# Side-chain replacements in a nanobody designed against a LeuA domain protein

The starting design is a 122-residue nanobody that sits against a strand and a helix of its target, a Nitrososphaerota protein containing the allosteric (dimerisation) domain of 2-isopropylmalate synthase, LeuA. The target sequence may be just one domain of that protein. All structures and binding effects described here come from computation, and none from laboratory measurement.

Target: MKVRLKEYKLDSISGGANALCEVTVKVEDARGNIISSKSVGEDIVTTSVQAMVDGINRIMLKNLLKEKKI

Starting nanobody: QVQLQESGGGLVQAGGSLRLSCAASGTTDPIFRMGWYRQAPGKERELVASILIFGLPTYADSVKGRFTISRDNAKNTVYLQMNSLKPEDTAVYYCAVDQDVSLGPRASMDYWGQGTQVTVSS

Modelled complex:
Amino acid sequence: MKVRLKEYKLDSISGGANALCEVTVKVEDARGNIISSKSVGEDIVTTSVQAMVDGINRIMLKNLLKEKKI
Amino acid sequence: QVQLQESGGGLVQAGGSLRLSCAASGTTDPIFRMGWYRQAPGKERELVASILIFGLPTYADSVKGRFTISRDNAKNTVYLQMNSLKPEDTAVYYCAVDQDVSLGPRASMDYWGQGTQVTVSS
Repeated sequence: MKVRLKEYKLDSISGGANALCEVTVKVEDARGNIISSKSVGEDIVTTSVQAMVDGINRIMLKNLLKEKKI
Repeated sequence: QVQLQESGGGLVQAGGSLRLSCAASGTTDPIFRMGWYRQAPGKERELVASILIFGLPTYADSVKGRFTISRDNAKNTVYLQMNSLKPEDTAVYYCAVDQDVSLGPRASMDYWGQGTQVTVSS
């Protein structure tokens, strides 16, 4: 399955004792479907992976439901 | 399509340093993975270093501690700082980029530069 990165946005969020980051991604599958996903966390690497995996999982679910046509 | 322009190659004495640069153009999309590969005569092309859009690098064992990869996402540019160069680092260095974030194995990068020669003399 081929998934391409279409948007990557990193924002700093000030709040409480620790700074947080907010990562927004858009990912696109081979059919042109675009899913936007967001994650919040303290670590840029972990937060970015979470956002990307969430977007990929949503693409996979959308494609499975489309193929099944229940 | 994405076009890649390498610069910074050349001739240097062993123990010296070079900094390679590669600018990507032809897309407004973010580039998930940028990296450097090298190929010496009679050898297969090998990964030197790569870096993800959020800054996580990977290095070949042969260059760890000597080379540093970095990127400037605003300029879509990747850099390779090469220190303590050795004659075995002599190769054509290729910039490569990938927009594919798939979880499966990858056969190759999406786009490749034409390469820049690095020659390290004793």

Residues are numbered sequentially along each chain, without an antibody numbering scheme. On the target, Lys2 and Val3 lie in a loop, Arg4 through Tyr8 form a strand, and Val45, Ser48, Val49, Met52, Val53 and Ile56 line a helix.

In the nanobody's CDR1, Asp29 forms a salt bridge with target Lys6, Pro30 lies along the strand, and Phe32 meets Leu5 and Met52. In CDR2, Ile53 rests against the strand while Phe54 spans strand and helix. In CDR3, Gln99 and Val101 make backbone hydrogen bonds with target Leu5 and Val3, respectively, Asp100 touches Lys2, and Leu103 touches Ile56.

Each mutant carries one replacement in the nanobody and is compared with the baseline, the best design so far.

## Phe54→Pro

What happens when proline takes this CDR2 position? The replacement is predicted to be neutral. Phe54 covers target Tyr8, Val45, Ser48, Val49 and Met52, whereas proline reaches only Val45 and Ser48. Its rigid ring might compensate by steadying the loop, but the contacts do not explain the tie. The baseline keeps Phe54.

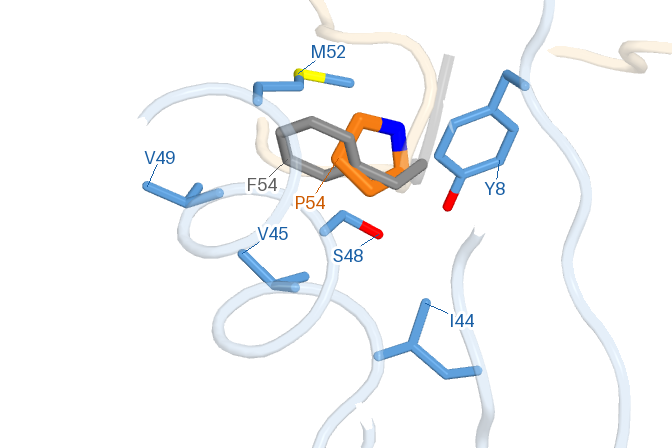
Phe54→Pro near Tyr8, Val45, Ser48, Val49 and Met52, with the old side chain in gray, the new one in orange and target residues in blue. Here and below, any dashes link polar atoms that lie close in one sampled model; the text follows the consensus of the predictions, so the two can differ.

## Asp110→Gln

How does the design fare with a neutral amide at this CDR3 position? It ranks far lower. Asp110 only grazes target Lys2 and Arg4, yet the mutant cannot be placed reliably on the target. The acid may help through attraction to those basic residues, or by supporting the shape of CDR3. Asp110 stays.

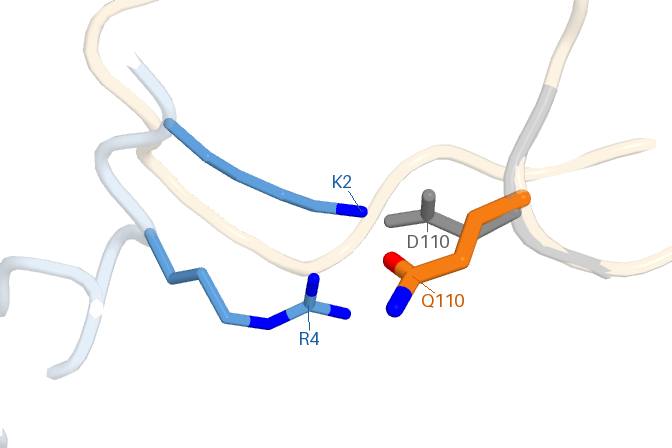
Asp110→Gln near target Lys2 and Arg4, with the mutant laid onto the baseline's pose.

## Asp110→Gly

And if the same position has no side chain? This mutant underperforms badly in silico, again with no dependable binding pose. Glutamine is longer than aspartate and glycine is smaller, so size is an unlikely common cause. Both remove the carboxylate, suggesting that it matters more than its faint contacts imply. The baseline is unchanged.

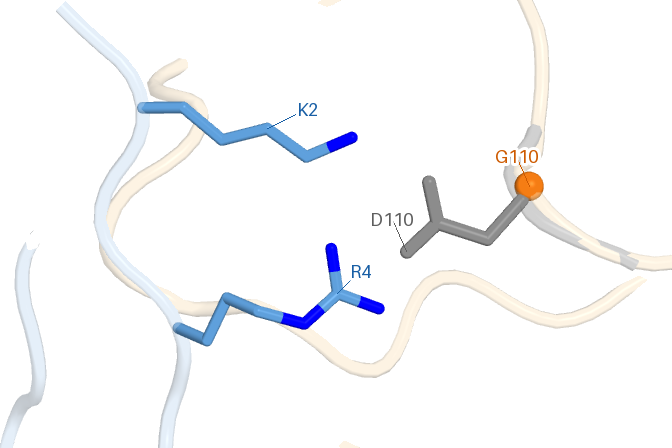
Asp110→Gly beside target Lys2 and Arg4, superimposed on the baseline's pose.

## Ile53→Phe

What does an aromatic ring do at position 53 in CDR2? It is expected to reduce affinity sharply. Like isoleucine, phenylalanine contacts target Leu5 and Tyr8, and it also reaches Met52. However, the nanobody's neighboring Phe54 loses its own contact with Met52, so the larger ring may be disturbing a close fit. Ile53 is retained.

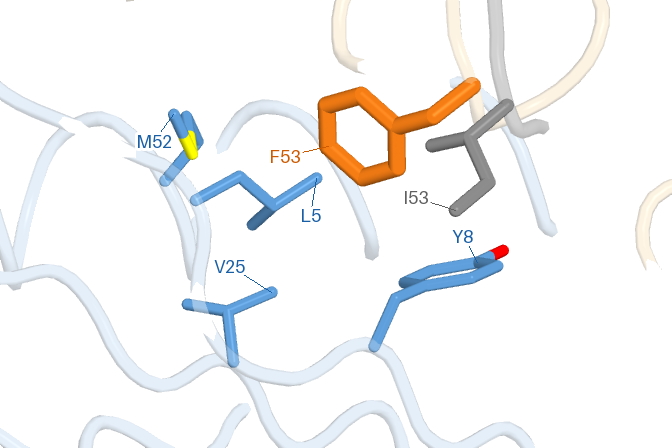
Ile53→Phe among target Leu5, Tyr8, Val25 and Met52.

## Gln99→Asp

How does an acid perform at position 99 in CDR3? The mutant ranks lower. Aspartate keeps the backbone hydrogen bond to target Leu5 and adds both packing and a salt bridge with Arg4, so the contacts alone do not account for the result. One possibility is that stripping water from the carboxylate costs more than the ion pair returns. Gln99 stays for now.

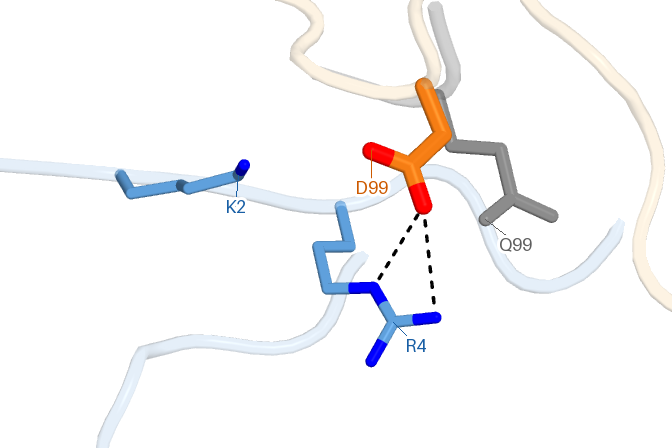
Gln99→Asp near target Lys2 and Arg4.

## Ile53→Met

Can methionine stand in for isoleucine in CDR2? The replacement is predicted to be strongly deleterious, although it touches the same target residues, Leu5 and Tyr8. Neither methionine nor phenylalanine branches at the beta carbon, which suggests that the site favors isoleucine's compact shape as well as its hydrophobicity. The baseline keeps Ile53.

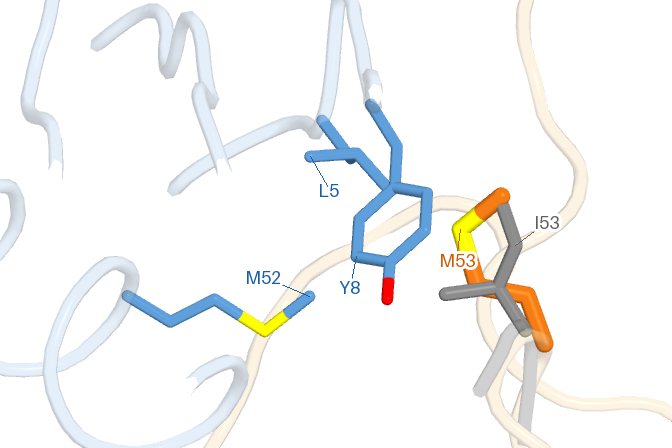
Ile53→Met with target Leu5, Tyr8 and Met52.

## Val101→Gln

What follows from making this CDR3 residue polar? The mutant ranks far lower, and its position on the target becomes uncertain. Val101 hydrogen-bonds to the backbone of target Val3 and nestles against Val3, Leu5 and Ile56. A longer side chain ending in an amide probably suits that nonpolar patch poorly, since it offers few hydrogen-bond partners. Val101 remains.

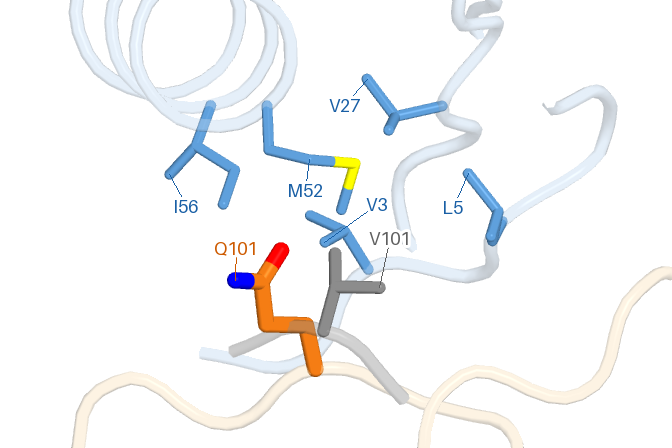
Val101→Gln among target Val3, Leu5, Val27, Met52 and Ile56.

## Asp100→Leu

What is the effect of exchanging this CDR3 acid for leucine? Predicted affinity is essentially unchanged. Leucine lies against target Lys2, as aspartate does, while the nanobody's Val101 loses contact with Ile56. The negative charge appears dispensable here, but a hydrophobic side chain brings no net gain on its own. The mutant is not carried forward.

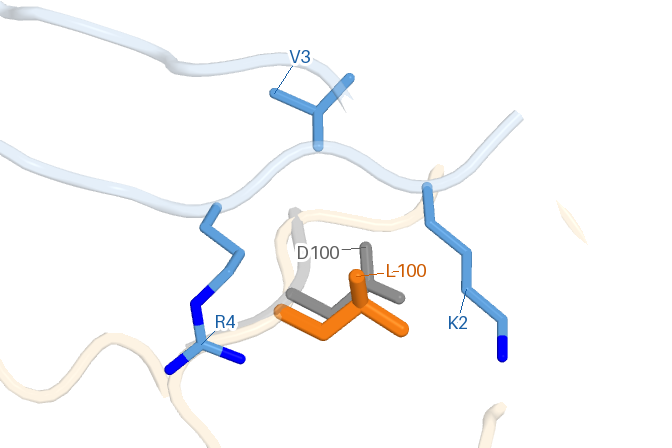
Asp100→Leu beside target Lys2, Val3 and Arg4.

## Phe32→Ile

How does a branched aliphatic residue compare with the ring in CDR1? It underperforms in silico. Isoleucine still touches target Leu5 and Met52, but the nanobody's Val101 no longer reaches Ile56. The broad ring may fill the space between strand and helix more completely. Phe32 is kept.

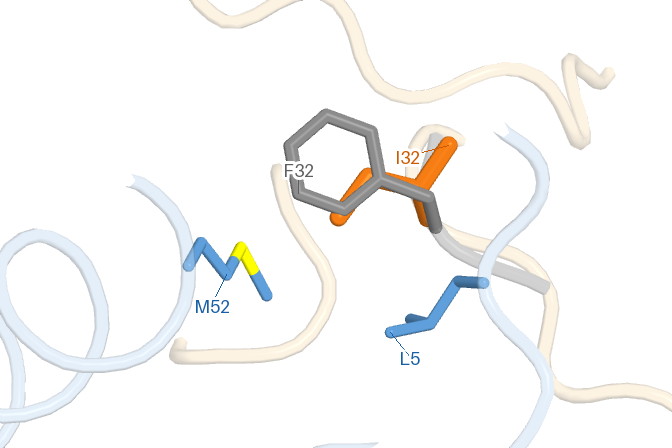
Phe32→Ile next to target Leu5 and Met52.

## Phe54→Val

What does valine do at position 54 in CDR2? It is expected to reduce affinity. Valine keeps target Tyr8 and Ser48 but gives up Val45, Val49 and Met52. Lost coverage cannot be the whole story, because proline also sheds contacts and ties with the baseline. Proline's hold on Val45 or its backbone rigidity might make the difference. Phe54 stays.

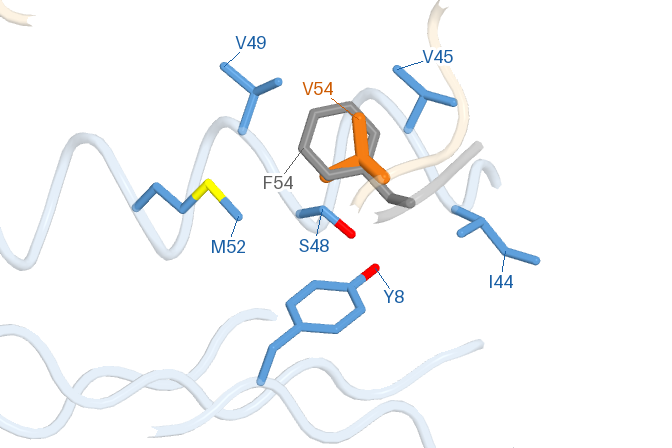
Phe54→Val with target Tyr8, Val45, Ser48, Val49 and Met52.

## Gln99→His

How does histidine fare at position 99 in CDR3? It outperforms the baseline in silico. The backbone hydrogen bond to target Leu5 persists, and the side chain now rests against Arg4. Aspartate also reaches Arg4, so the advantage may come from offering a flat, largely uncharged ring to the arginine. His99 joins the baseline.

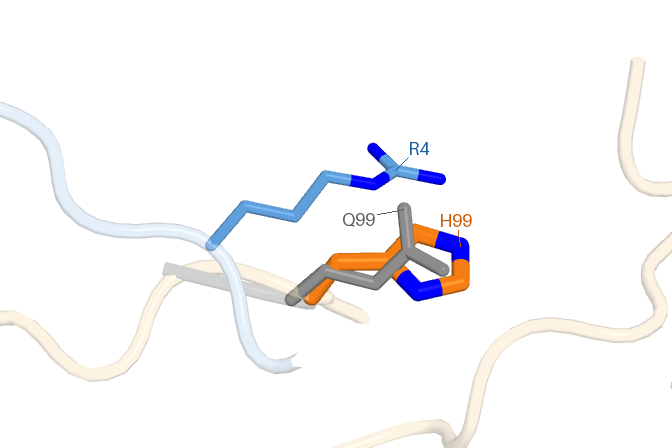
Gln99→His beside target Arg4.

## Asp100→Tyr

With His99 in place, what does tyrosine do next door? It is expected to enhance affinity. In this baseline, Asp100 touches target Lys2 and hydrogen-bonds to the Val3 backbone. Tyrosine gives up that bond but spreads across Lys2, Val3 and Arg4, while the nanobody's Val101 loses its packing against Val3. The ring's wider reach, which leucine lacks in the earlier mutant, plausibly explains the gain. Tyr100 is carried forward.

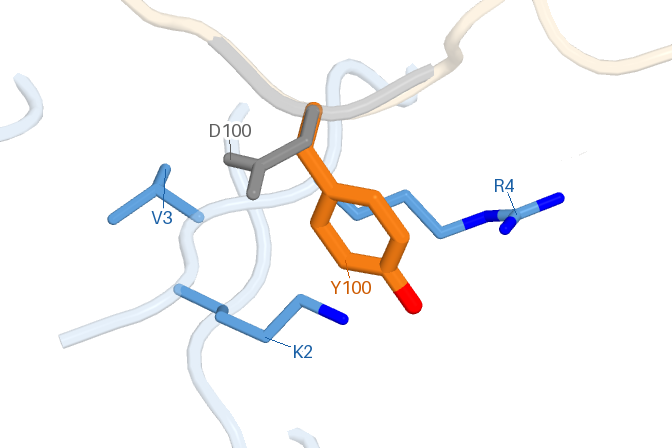
Asp100→Tyr with target Lys2, Val3 and Arg4.

## Phe54→Val alongside His99 and Tyr100

How does valine at position 54 compare now that CDR3 has changed? Once more it ranks lower. As before, it retains target Tyr8 and Ser48 and loses Val45, Val49 and Met52. The repeat suggests that the cost is local to CDR2 and is not offset by the CDR3 replacements. The baseline keeps Phe54.

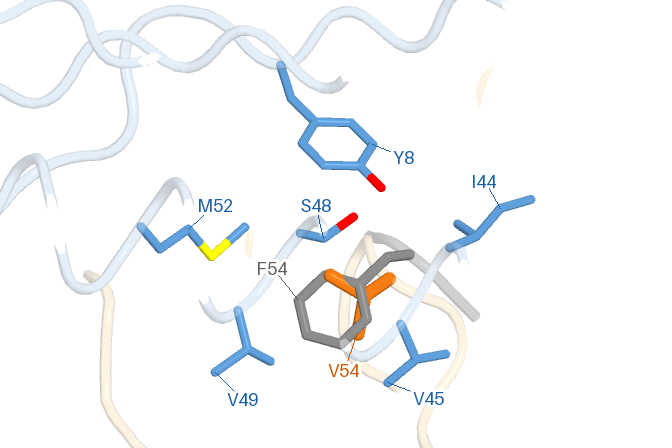
Phe54→Val in the design carrying His99 and Tyr100, near target Tyr8, Val45, Ser48, Val49 and Met52.

## Leu56→Lys

What does a positive charge do at position 56 in CDR2? It is predicted to be neutral. Leucine and lysine each just brush target Val45. The position sits at the rim of the interface, where a charged tip can probably stay in water. Leu56 remains.

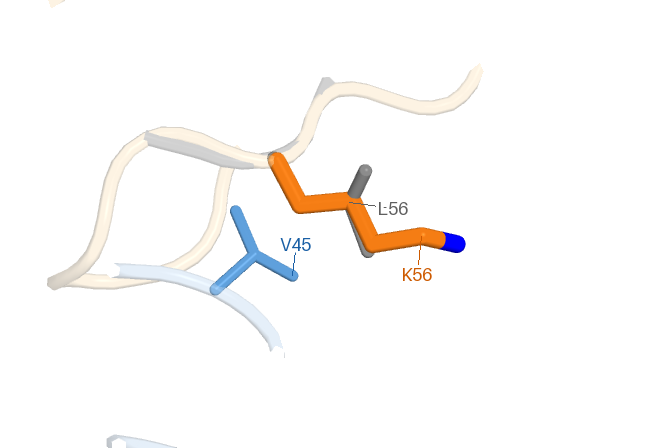
Leu56→Lys near target Val45.

## His99→Glu

How does glutamate compare with histidine in CDR3? It is expected to reduce affinity greatly. The packing against target Arg4 and the backbone hydrogen bond to Leu5 both give way to marginal contact. Together with the aspartate mutant, this suggests that position 99 is a poor place for an acid despite the nearby arginine. His99 is retained.

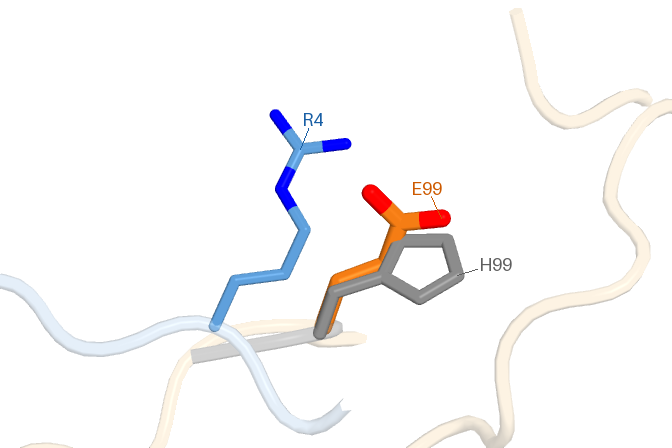
His99→Glu beside target Arg4.

## Phe32→Leu

Can leucine take over from phenylalanine in CDR1? The replacement is predicted to be deleterious. Leucine preserves the contacts with target Leu5 and Met52. Elsewhere, the nanobody gains a hydrogen bond from Tyr100 to Arg4 and a backbone one between Leu103 and target Met1, but Val101 loses Leu5. The added bonds apparently fail to make up for altered hydrophobic packing, and Phe32 stays.

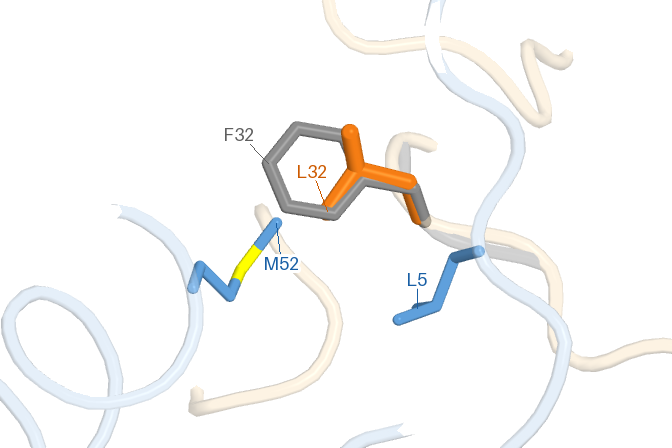
Phe32→Leu with target Leu5 and Met52.

## Phe32→Ala

What if this CDR1 side chain is trimmed to a methyl group? The mutant ranks lower. Alanine touches target Leu5 but falls short of Met52. Isoleucine and leucine reach both and still underperform, so the ring's size and flat shape seem to count for more than simply making contact. The baseline is unchanged.

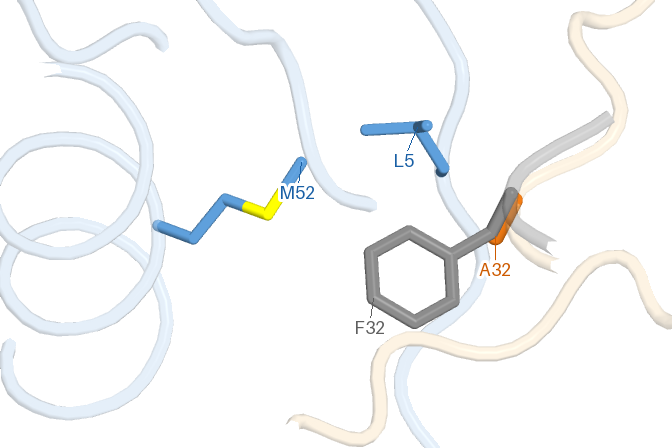
Phe32→Ala near target Leu5 and Met52.

## Leu103→Phe

What does phenylalanine do at position 103 in CDR3? It is predicted to be beneficial. In the current baseline, Leu103 only skims target Val49 and Val53. Phenylalanine settles against Val49 and Met52, probably covering nonpolar helix surface that leucine leaves exposed. Phe103 enters the baseline.

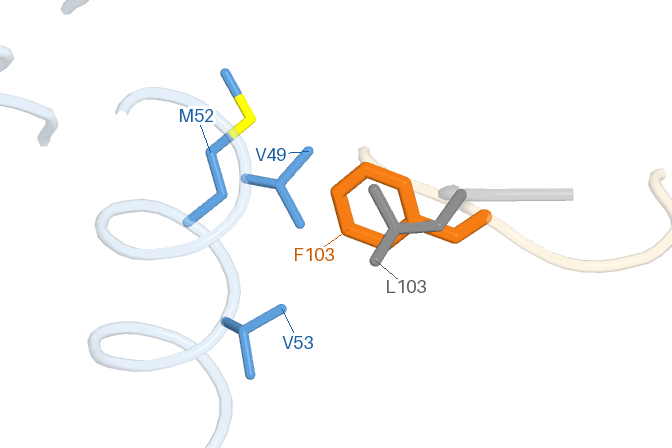
Leu103→Phe with target Val49, Met52 and Val53.

## Pro30→Arg

How does the design respond to arginine in place of the CDR1 proline? It underperforms in silico. Arginine keeps the contacts with target Leu5, Lys6 and Glu7 and, having the backbone NH that proline lacks, adds a backbone hydrogen bond with Lys6. The contacts do not explain the decline, though a more flexible loop or a positive charge near Lys6 could contribute. Pro30 is kept.

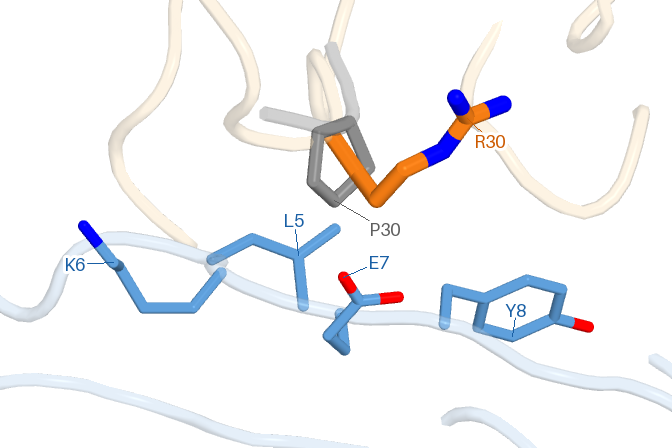
Pro30→Arg along target Leu5, Lys6, Glu7 and Tyr8.

## The final design

The best design overall carries Gln99→His, Asp100→Tyr and Leu103→Phe, all in CDR3. It ranks far higher than the starting nanobody, and its interface is predicted with confidence.

Final nanobody: QVQLQESGGGLVQAGGSLRLSCAASGTTDPIFRMGWYRQAPGKERELVASILIFGLPTYADSVKGRFTISRDNAKNTVYLQMNSLKPEDTAVYYCAVDHYVSFGPRASMDYWGQGTQVTVSS

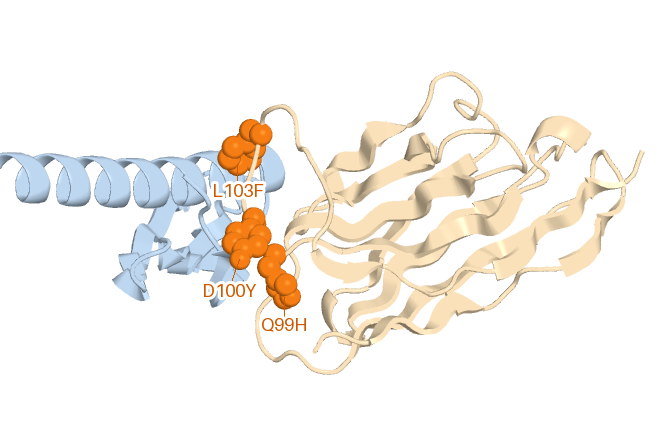
The whole final complex, with the target in pale blue, the nanobody in pale orange and the side chains that differ from the start as orange spheres.

## What this target wants from a binder

Along the target's opening loop and strand, the predictions favor backbone pairing combined with flat side chains. Nanobody positions 99 and 101 hydrogen-bond to the backbone of Leu5 and Val3, while His99 meets Arg4 and Tyr100 covers Lys2, Val3 and Arg4. Pro30 follows the strand from Leu5 to Glu7. Asp29 forms salt bridges with Arg4 and Lys6 in the final model, although no mutant tests its contribution.

Across target Leu5, Tyr8 and the helix, the predictions favor nonpolar residues of particular shapes: aromatic rings at nanobody positions 32 and 103, and compact, beta-branched side chains at 53 and 101. Phenylalanine suits position 54, where proline is also tolerated. At the rim, position 56 accepts leucine or lysine, whereas Asp110 is worth preserving despite its slight contact.

The predictions disfavor acids at 99, glutamine at 101, phenylalanine or methionine at 53, smaller aliphatic residues at 32, valine at 54, arginine at 30 and removal of the carboxylate at 110. An extra salt bridge or hydrogen bond does not by itself raise predicted affinity. The gains come from rings that lie against the target while the backbone pairing stays intact.